The target is the Death on curing protein (Doc toxin) from Sphingomonas, or possibly one domain of it, and the binder is a nanobody.

Target sequence: MKQLRWSRDARSDMSAIDAYYRPRNIPFAQRVLAQAVAAGRMLQQHPQAGQMIDDEGLRKWRVARTPYILLYRDTGTLLHIVRVMHAAQDWQSELP

Starting nanobody: QVQLVETGGGLVQAGGSLRLSCATSGFISKFSPMGWYRQAPGKERELVASIQTFGPPEYADSVKGRFTISRDNAKNTISLEMNSLKPDDTAVYYCNIADLLDSGNENWGQGTQVTVSS

Modelled complex:
């Protein structure tokens, strides 16, 4: 059984996004959370879906209908969401 | 894993008040929906009050105006203040904390008995 875990840093990233958008755009804050949760669950079942971005097994996956990506690793027993980044801060993810 | 401990139950006369508390051993965040549930003998466990990720707390119709759920993130506790208690409120009360981010992390306490005598 592969476990899904979000790192402390990824949780902090999510909290920062929420803190910024909750007072400014509640529907967007809700969409980011819902889509990020769904993405993590999908990656738990399909760990290879994301694009490998280094030689140490780090992968990225675009959070649907948001400008965010999840950075994650699959260790075999653990699907570990490491960070949540805005796609504009990762120029490689903006290439078609 | 989050461990949950409910306290504050007991025997009380109808019309009385109790304050239930749920202490948690793990991480609680705004991404952790929380609730109080109850189960009377021979009945299914039912939602009493919940704190959602967005929006105000929600209550079962049978307890609206009498019960108040609250959260203290600094103390890692959630509470249920119960006023104007009725015999029909007699049940084992459970707190529940979910984690939206990690999978399989819905957690339940062992429960605390509330008995309301007429």
């Amino acid at each position: 059984m592969k476990q899904l875990r979000w790192s402390r840093d990824a949780r902090s990233d999510m909290s920062a996004i929420d803190a910024y958008y909750r007072p400014r755009n509640i529907p967007f804050a809700q969409r980011v959370l819902a889509q990020a949760v769904a993405a993590g669950r999908m990656l738990q079942q399909h760990p290879q879906a994301g694009q490998m971005i280094d030689d140490e097994g780090l992968r990225k996956w675009r959070v649907a209908r948001t400008p965010y990506i999840l950075l994650y690793r699959d260790t075999g027993t653990l699907l570990h969401i490491v960070r949540v980044m805005h796609a504009a801060q990762d120029w490689q993810s903006e290439l078609p | 894993q989050v461990q949950l401990v409910e306290t504050g139950g007991g025997l009380v006369q109808a019309g009385g008040s109790l304050r239930l508390s749920c202490a948690t051993s793990g991480f609680i965040s705004k991404f952790s929906p929380m609730g109080w549930y109850r189960q009377a003998p021979g009945k299914e466990r039912e939602l009493v009050a919940s704190i959602q990720t967005f929006g105000p707390p929600e209550y079962a119709d049978s307890v609206k105006g009498r019960f108040t759920i609250s959260r203290d993130n600094a103390k890692n506790t959630i509470s249920l203040e119960m006023n104007s208690l009725k015999p029909d409120d007699t049940a084992v009360y459970y707190c529940n904390i979910a984690d939206l981010l990690d999978s399989g992390n819905e957690n339940w306490g062992q429960g605390t008995q509330v008995t309301v005598s007429s």

Numbering is sequential along each chain, rather than by an antibody scheme. All structures and outcomes here are computed predictions, not measurements.

The starting design touches the target with all three loops. In CDR1, Lys30 forms a salt bridge with target Asp18, and Phe31 rests on target Met14, Ser15, Asp18 and Leu33. In CDR2, the Thr53 backbone hydrogen-bonds to target Arg22, while Phe54 lies against target Arg22, Ile26, Ala29, Gln30 and Leu33. CDR3 pairs Asp99 and Asp102 with target Arg11, runs along the target strand at Arg5 and Trp6, and reaches target Arg41 and Gln44.

Each variant substitutes nanobody residues in the working design, the best so far, and is compared with it.

What does Gly55→Arg do in CDR2?

Result: The variant ranks worse. Gly55 has no steady target contact, and with arginine the complex cannot be placed confidently. The loop may need glycine's backbone freedom.

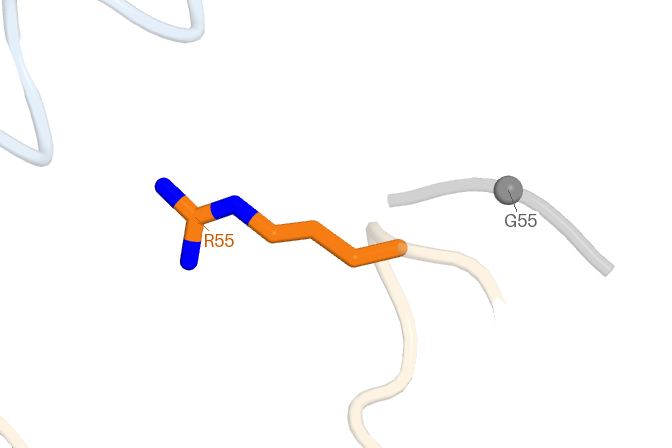
Gly55→Arg, with no target residue near enough to draw; close-ups show old side chains in gray, new ones in orange and target residues in blue. In every panel, a dashed line is a polar contact in that particular model; a bond that most other predictions lack is treated as absent in the text.

How do Leu100→Phe and Ser103→Gly fare together in CDR3?

Result: They rank far worse. The Leu100 backbone had hydrogen-bonded to target Arg41, and Ser103 to target Gln44; now no reliable pose emerges. Either the added bulk or the lost hydroxyl could be responsible.

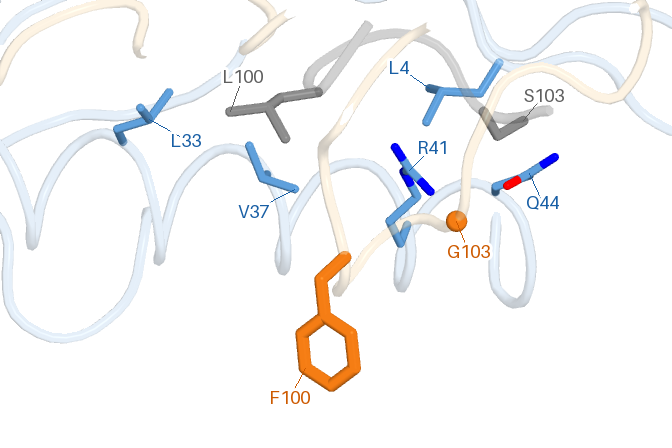
Leu100→Phe and Ser103→Gly, laid onto the earlier pose, with target Leu4, Arg41 and Gln44.

What follows from Asp99→Ala with Asp102→Trp in CDR3?

Result: The ranking is far worse, and the pose is uncertain. Both aspartates had formed salt bridges with target Arg11, and Asp102 also bonded to the target Trp6 backbone. Neutral replacements probably leave that arginine without a partner.

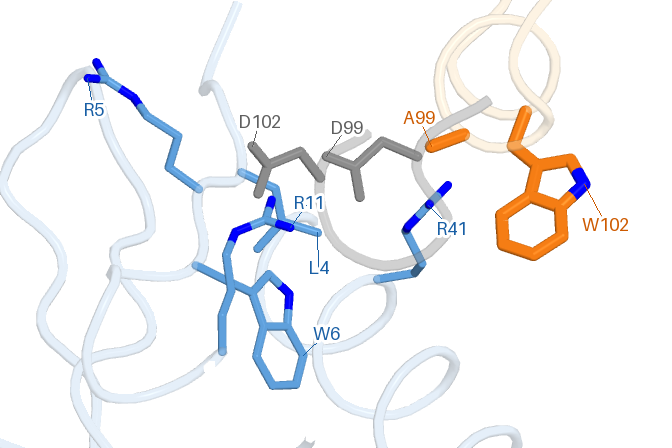
Asp99→Ala and Asp102→Trp, laid onto the earlier pose, with target Arg5, Trp6 and Arg11.

What happens when Thr53→Ser removes a methyl group from CDR2?

Result: This ranks better and becomes the working design. Serine keeps the backbone bond to target Arg22 but gives up packing on target Leu33. In CDR1, Ser29 gains a hydrogen bond to target Ser15, while Phe31 leaves that residue and Lys30 loses its salt bridge. The smaller side chain may let the loops settle differently.

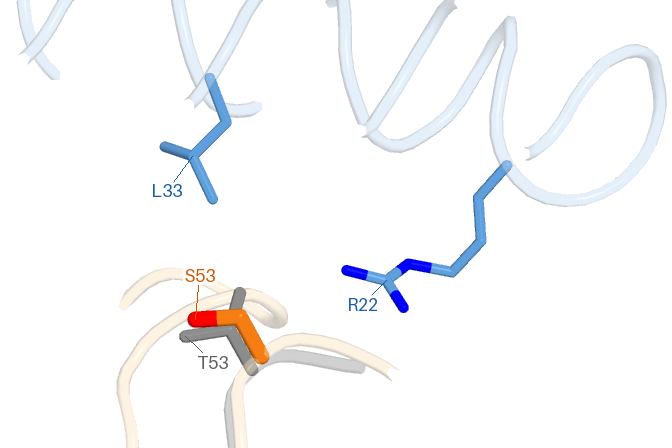
Thr53→Ser beside target Arg22 and Leu33.

How does CDR2 respond to Ser53→Trp with Phe54→Trp?

Result: The pair ranks worse. Position 53 loses its bond to target Arg22. Trp54 still touches target Arg22 and Leu33, but no longer Ile26, Ala29 or Gln30. Two large rings seem to fit this helical surface less closely.

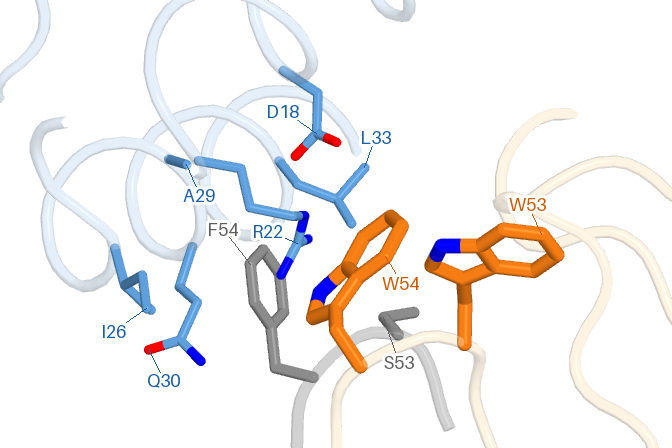
Ser53→Trp and Phe54→Trp with target Arg22, Ile26, Ala29, Gln30 and Leu33.

What is the effect of Gly104→Ala in CDR3?

Result: It ranks far worse. Neither residue steadily touches the target, yet contacts shift elsewhere: Lys30 regains its salt bridge, while Ser29 loses target Ser15, Phe31 loses target Asp18 and Phe54 loses target Ile26. A change in loop shape is possible, but the contacts leave the cause unclear.

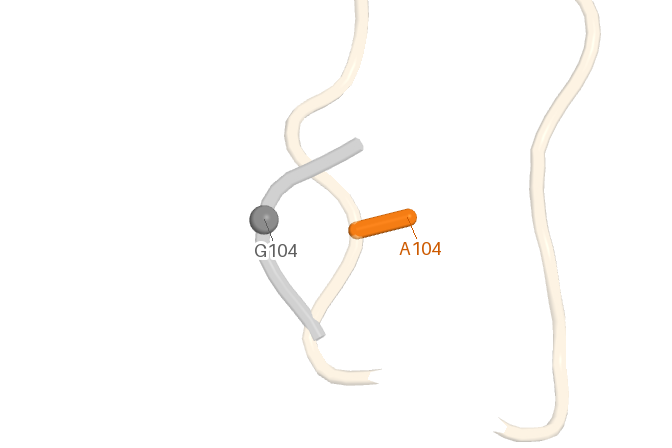
Gly104→Ala, with no target residue near enough to draw.

What about Phe27→Ser in CDR1 with Ser53→Asp in CDR2?

Result: The variant ranks worse. In the working design, Phe27 lies on target Arg11, Ser12 and Ser15, and Ser53 bonds to target Arg22. Neither replacement holds a contact, so even an acid at 53 finds no salt bridge with that arginine. Either loss could matter.

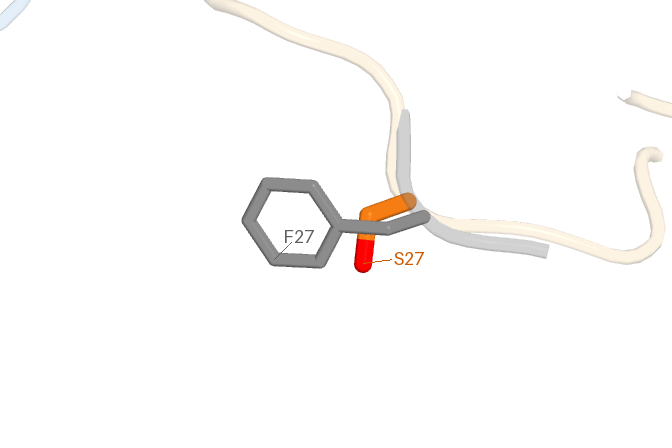
Phe27→Ser, with the old binder laid onto the new pose and no target residue near enough to draw.

How does Phe54→Tyr in CDR2 fare with Asp102→Tyr in CDR3?

Result: Together they rank far worse, with no dependable pose. One adds a hydroxyl to a ring lying on a largely nonpolar patch; the other removes a charged partner of target Arg11. Their effects cannot be separated.

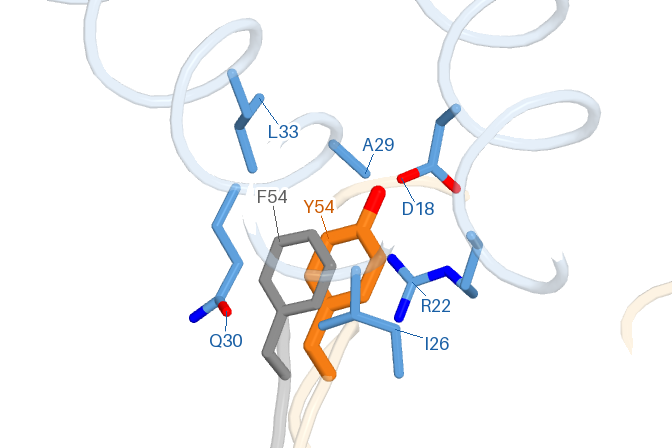
Phe54→Tyr, laid onto the earlier pose, with target Arg22, Ile26, Ala29, Gln30 and Leu33.

What comes of Lys30→Tyr in CDR1?

Result: This ranks far worse. Lys30 had rested against target Arg22, despite their like charges; tyrosine packs on target Asp18 instead. Ser29 loses its bond to target Ser15, and Phe54 slips off target Ile26. Any relief of repulsion appears outweighed by a poorer fit.

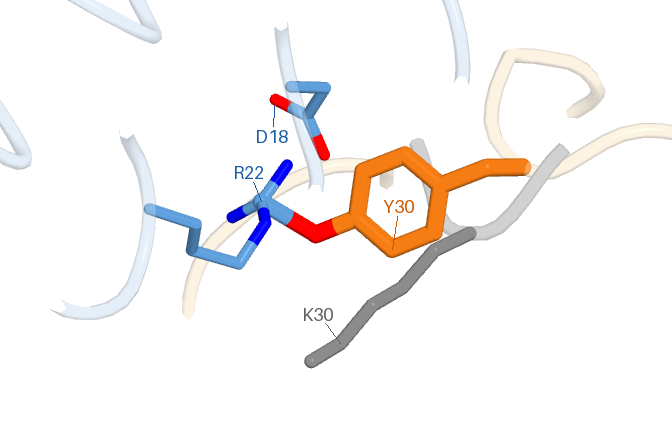
Lys30→Tyr beside target Asp18 and Arg22.

Where do Leu101→Phe and Ser103→Ile in CDR3 leave the design?

Result: It ranks far worse, and its placement is uncertain. Leu101 had bonded through its backbone to target Trp6 and packed on Trp6 and Arg11. Ser103 had hydrogen-bonded to target Gln44 and the Leu4 backbone. Bulkier, nonpolar side chains may disrupt this close approach to the strand.

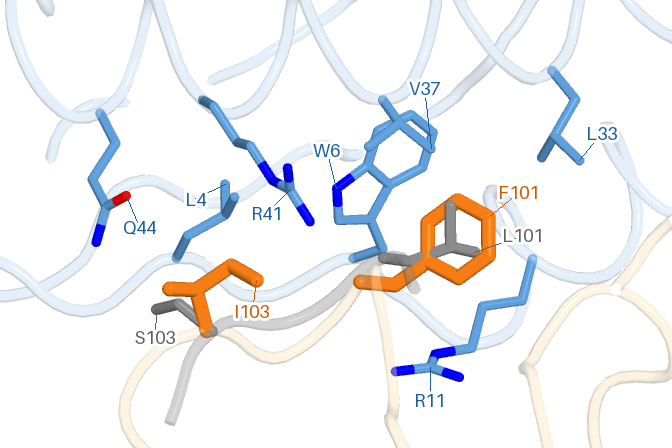
Leu101→Phe and Ser103→Ile with target Leu4, Trp6, Arg11 and Gln44.

What do Leu100→Tyr and Asp102→Asn do in CDR3?

Result: They rank far worse, and no trustworthy pose forms. Leu100 only grazes target Leu33, Val37 and Arg41. Asparagine keeps the shape of Asp102 but cannot make its salt bridge to target Arg11. That suggests the charge matters, although tyrosine might also crowd the site.

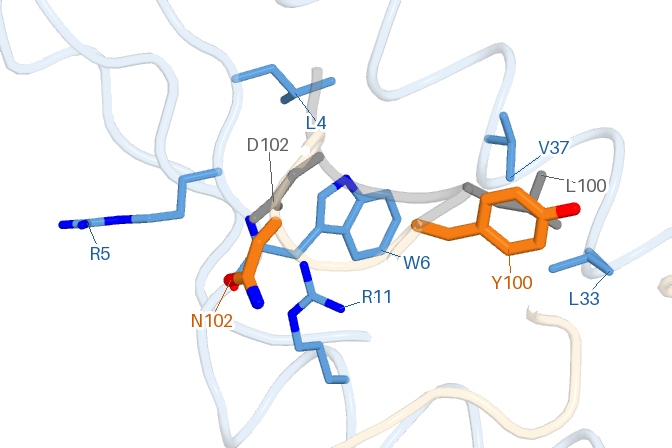
Leu100→Tyr and Asp102→Asn, laid onto the earlier pose, with target Trp6, Arg11, Leu33 and Val37.

How does Phe27→Asp in CDR1 combine with Leu101→Met in CDR3?

Result: The combination ranks far worse. Met101 keeps leucine's contacts and adds target Met14, but Asp27 loses the ring's packing on target Arg11, Ser12 and Ser15. Losing the ring is the likelier cause, though it is not tested alone.

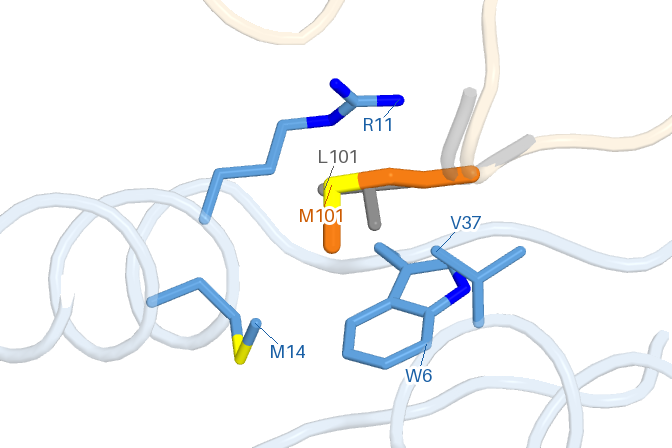
Leu101→Met with target Trp6, Arg11, Met14 and Val37.

What happens with Ala98→Lys and Ser103→Asp in CDR3?

Result: The pair ranks better, and both enter the working design. Position 98 has no steady target contact before or after. Asp103 keeps the hydrogen bond to target Gln44 and packs on target Leu4 in place of serine's bonds to its backbone. An acid may suit this arginine-rich surface, but no new salt bridge appears, and neither substitution can take sole credit.

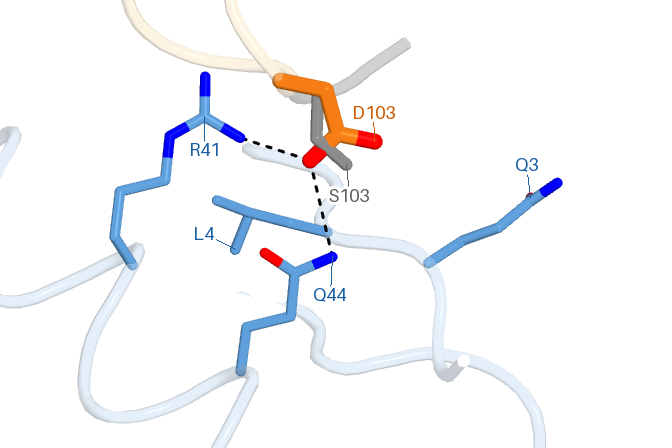
Ser103→Asp with target Gln3, Leu4, Arg41 and Gln44.

What of Gln52→Val in CDR2 with Glu106→Asn in CDR3?

Result: The ranking is far worse, with no confident placement. Neither original residue steadily touches the target, so contacts do not explain it; loop support or overall charge might.

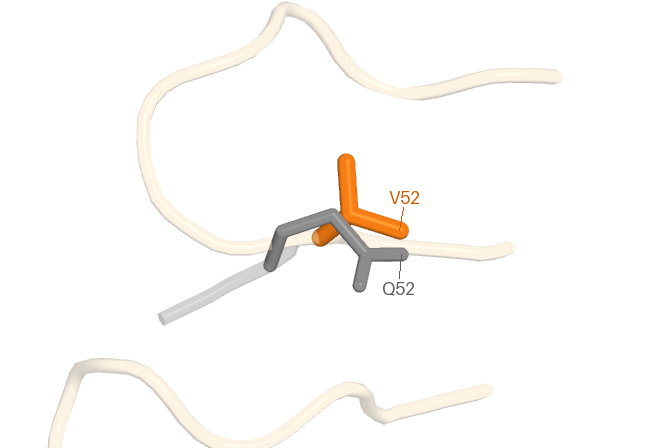
Gln52→Val, with no target residue near enough to draw.

How does Gly55→Leu fare in CDR2?

Result: It ranks far worse, leaving the pose unresolved. Gly55 still has no steady target contact. With both arginine and leucine ranking worse here, a need for glycine's flexibility is plausible.

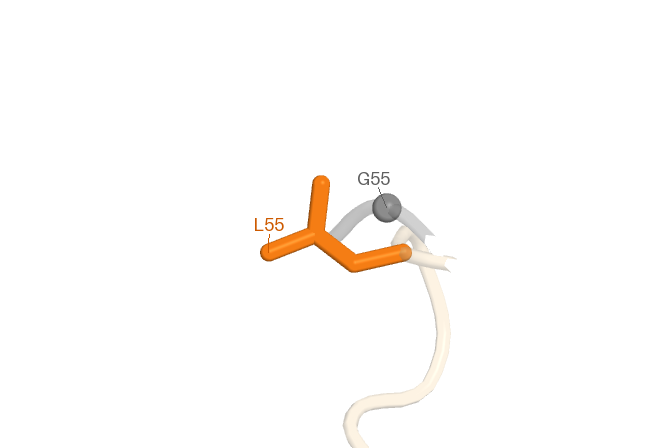
Gly55→Leu, with no target residue near enough to draw.

And Gln52→Val together with Gly55→Leu?

Result: This also ranks far worse, again without a reliable pose. Neither position had held a target contact. Leu55 alone does comparable harm, so little can be learned about valine.

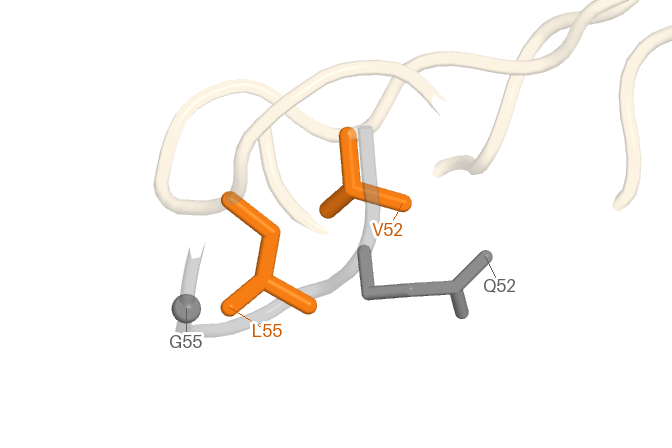
Gln52→Val and Gly55→Leu, with no target residue near enough to draw.

What does Pro33→Ala do in CDR1?

Result: The variant ranks far worse. Position 33 stays out of steady contact, but Phe31 loses target Asp18, and Phe54 trades target Arg22 and Ile26 for Ala34. Lys30 and Asp103 gain bonds without compensating. Proline's rigidity may help position the two aromatic rings.

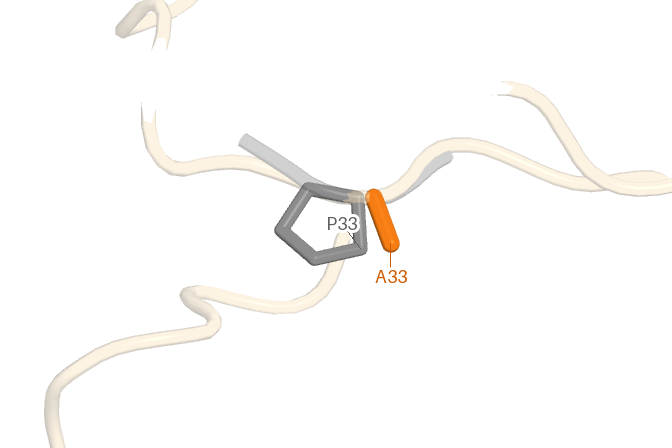
Pro33→Ala, with the old binder laid onto the new pose and no target residue near enough to draw.

How do Phe31→Met in CDR1 and Gly104→Trp in CDR3 compare with the working design?

Result: They rank worse. Met31 retains target Met14, Asp18 and Leu33 and adds Ser15, while Trp104, like glycine, only brushes target Arg41. The contacts offer no clear reason for the decline.

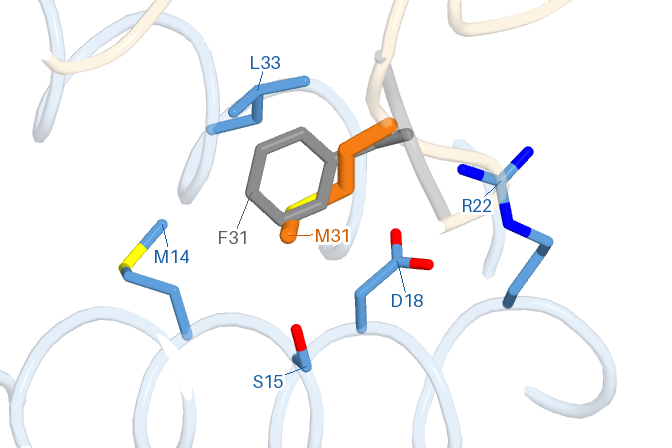
Phe31→Met with target Met14, Ser15, Asp18, Arg22 and Leu33.

The best design overall carries Thr53→Ser, Ala98→Lys and Ser103→Asp. It ranks far better than the start, and its predicted interface is moderately confident.

Final nanobody: QVQLVETGGGLVQAGGSLRLSCATSGFISKFSPMGWYRQAPGKERELVASIQSFGPPEYADSVKGRFTISRDNAKNTISLEMNSLKPDDTAVYYCNIKDLLDDGNENWGQGTQVTVSS

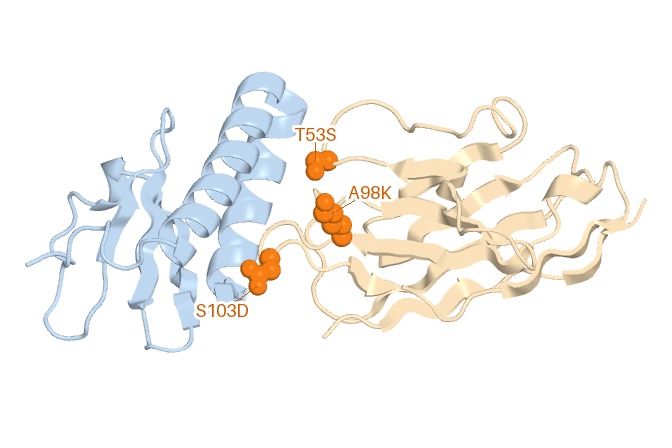
The final complex, with the target in pale blue, the binder in pale orange and side chains that differ from the start as orange spheres.

For this target, the predictions favor an acidic CDR3 beside an aromatic pair. Binder Asp99 and Asp102 meet target Arg11, Leu101 and Asp102 bond to target Trp6, and a small polar residue at 103, aspartate in the best design, reaches target Gln44. Binder Phe31 covers target Met14, Asp18 and Leu33, while Phe54 covers target Arg22, Ile26, Ala29 and Gln30. Small Ser53 bonds to target Arg22 through its backbone.

The predictions also favor keeping binder Lys30, Pro33, Gly55 and Gly104, since single substitutions at each rank worse. On the less direct evidence of paired substitutions, they argue against neutralizing Asp102, removing the Phe27 ring, or placing larger rings at 53, 54, 100 or 101.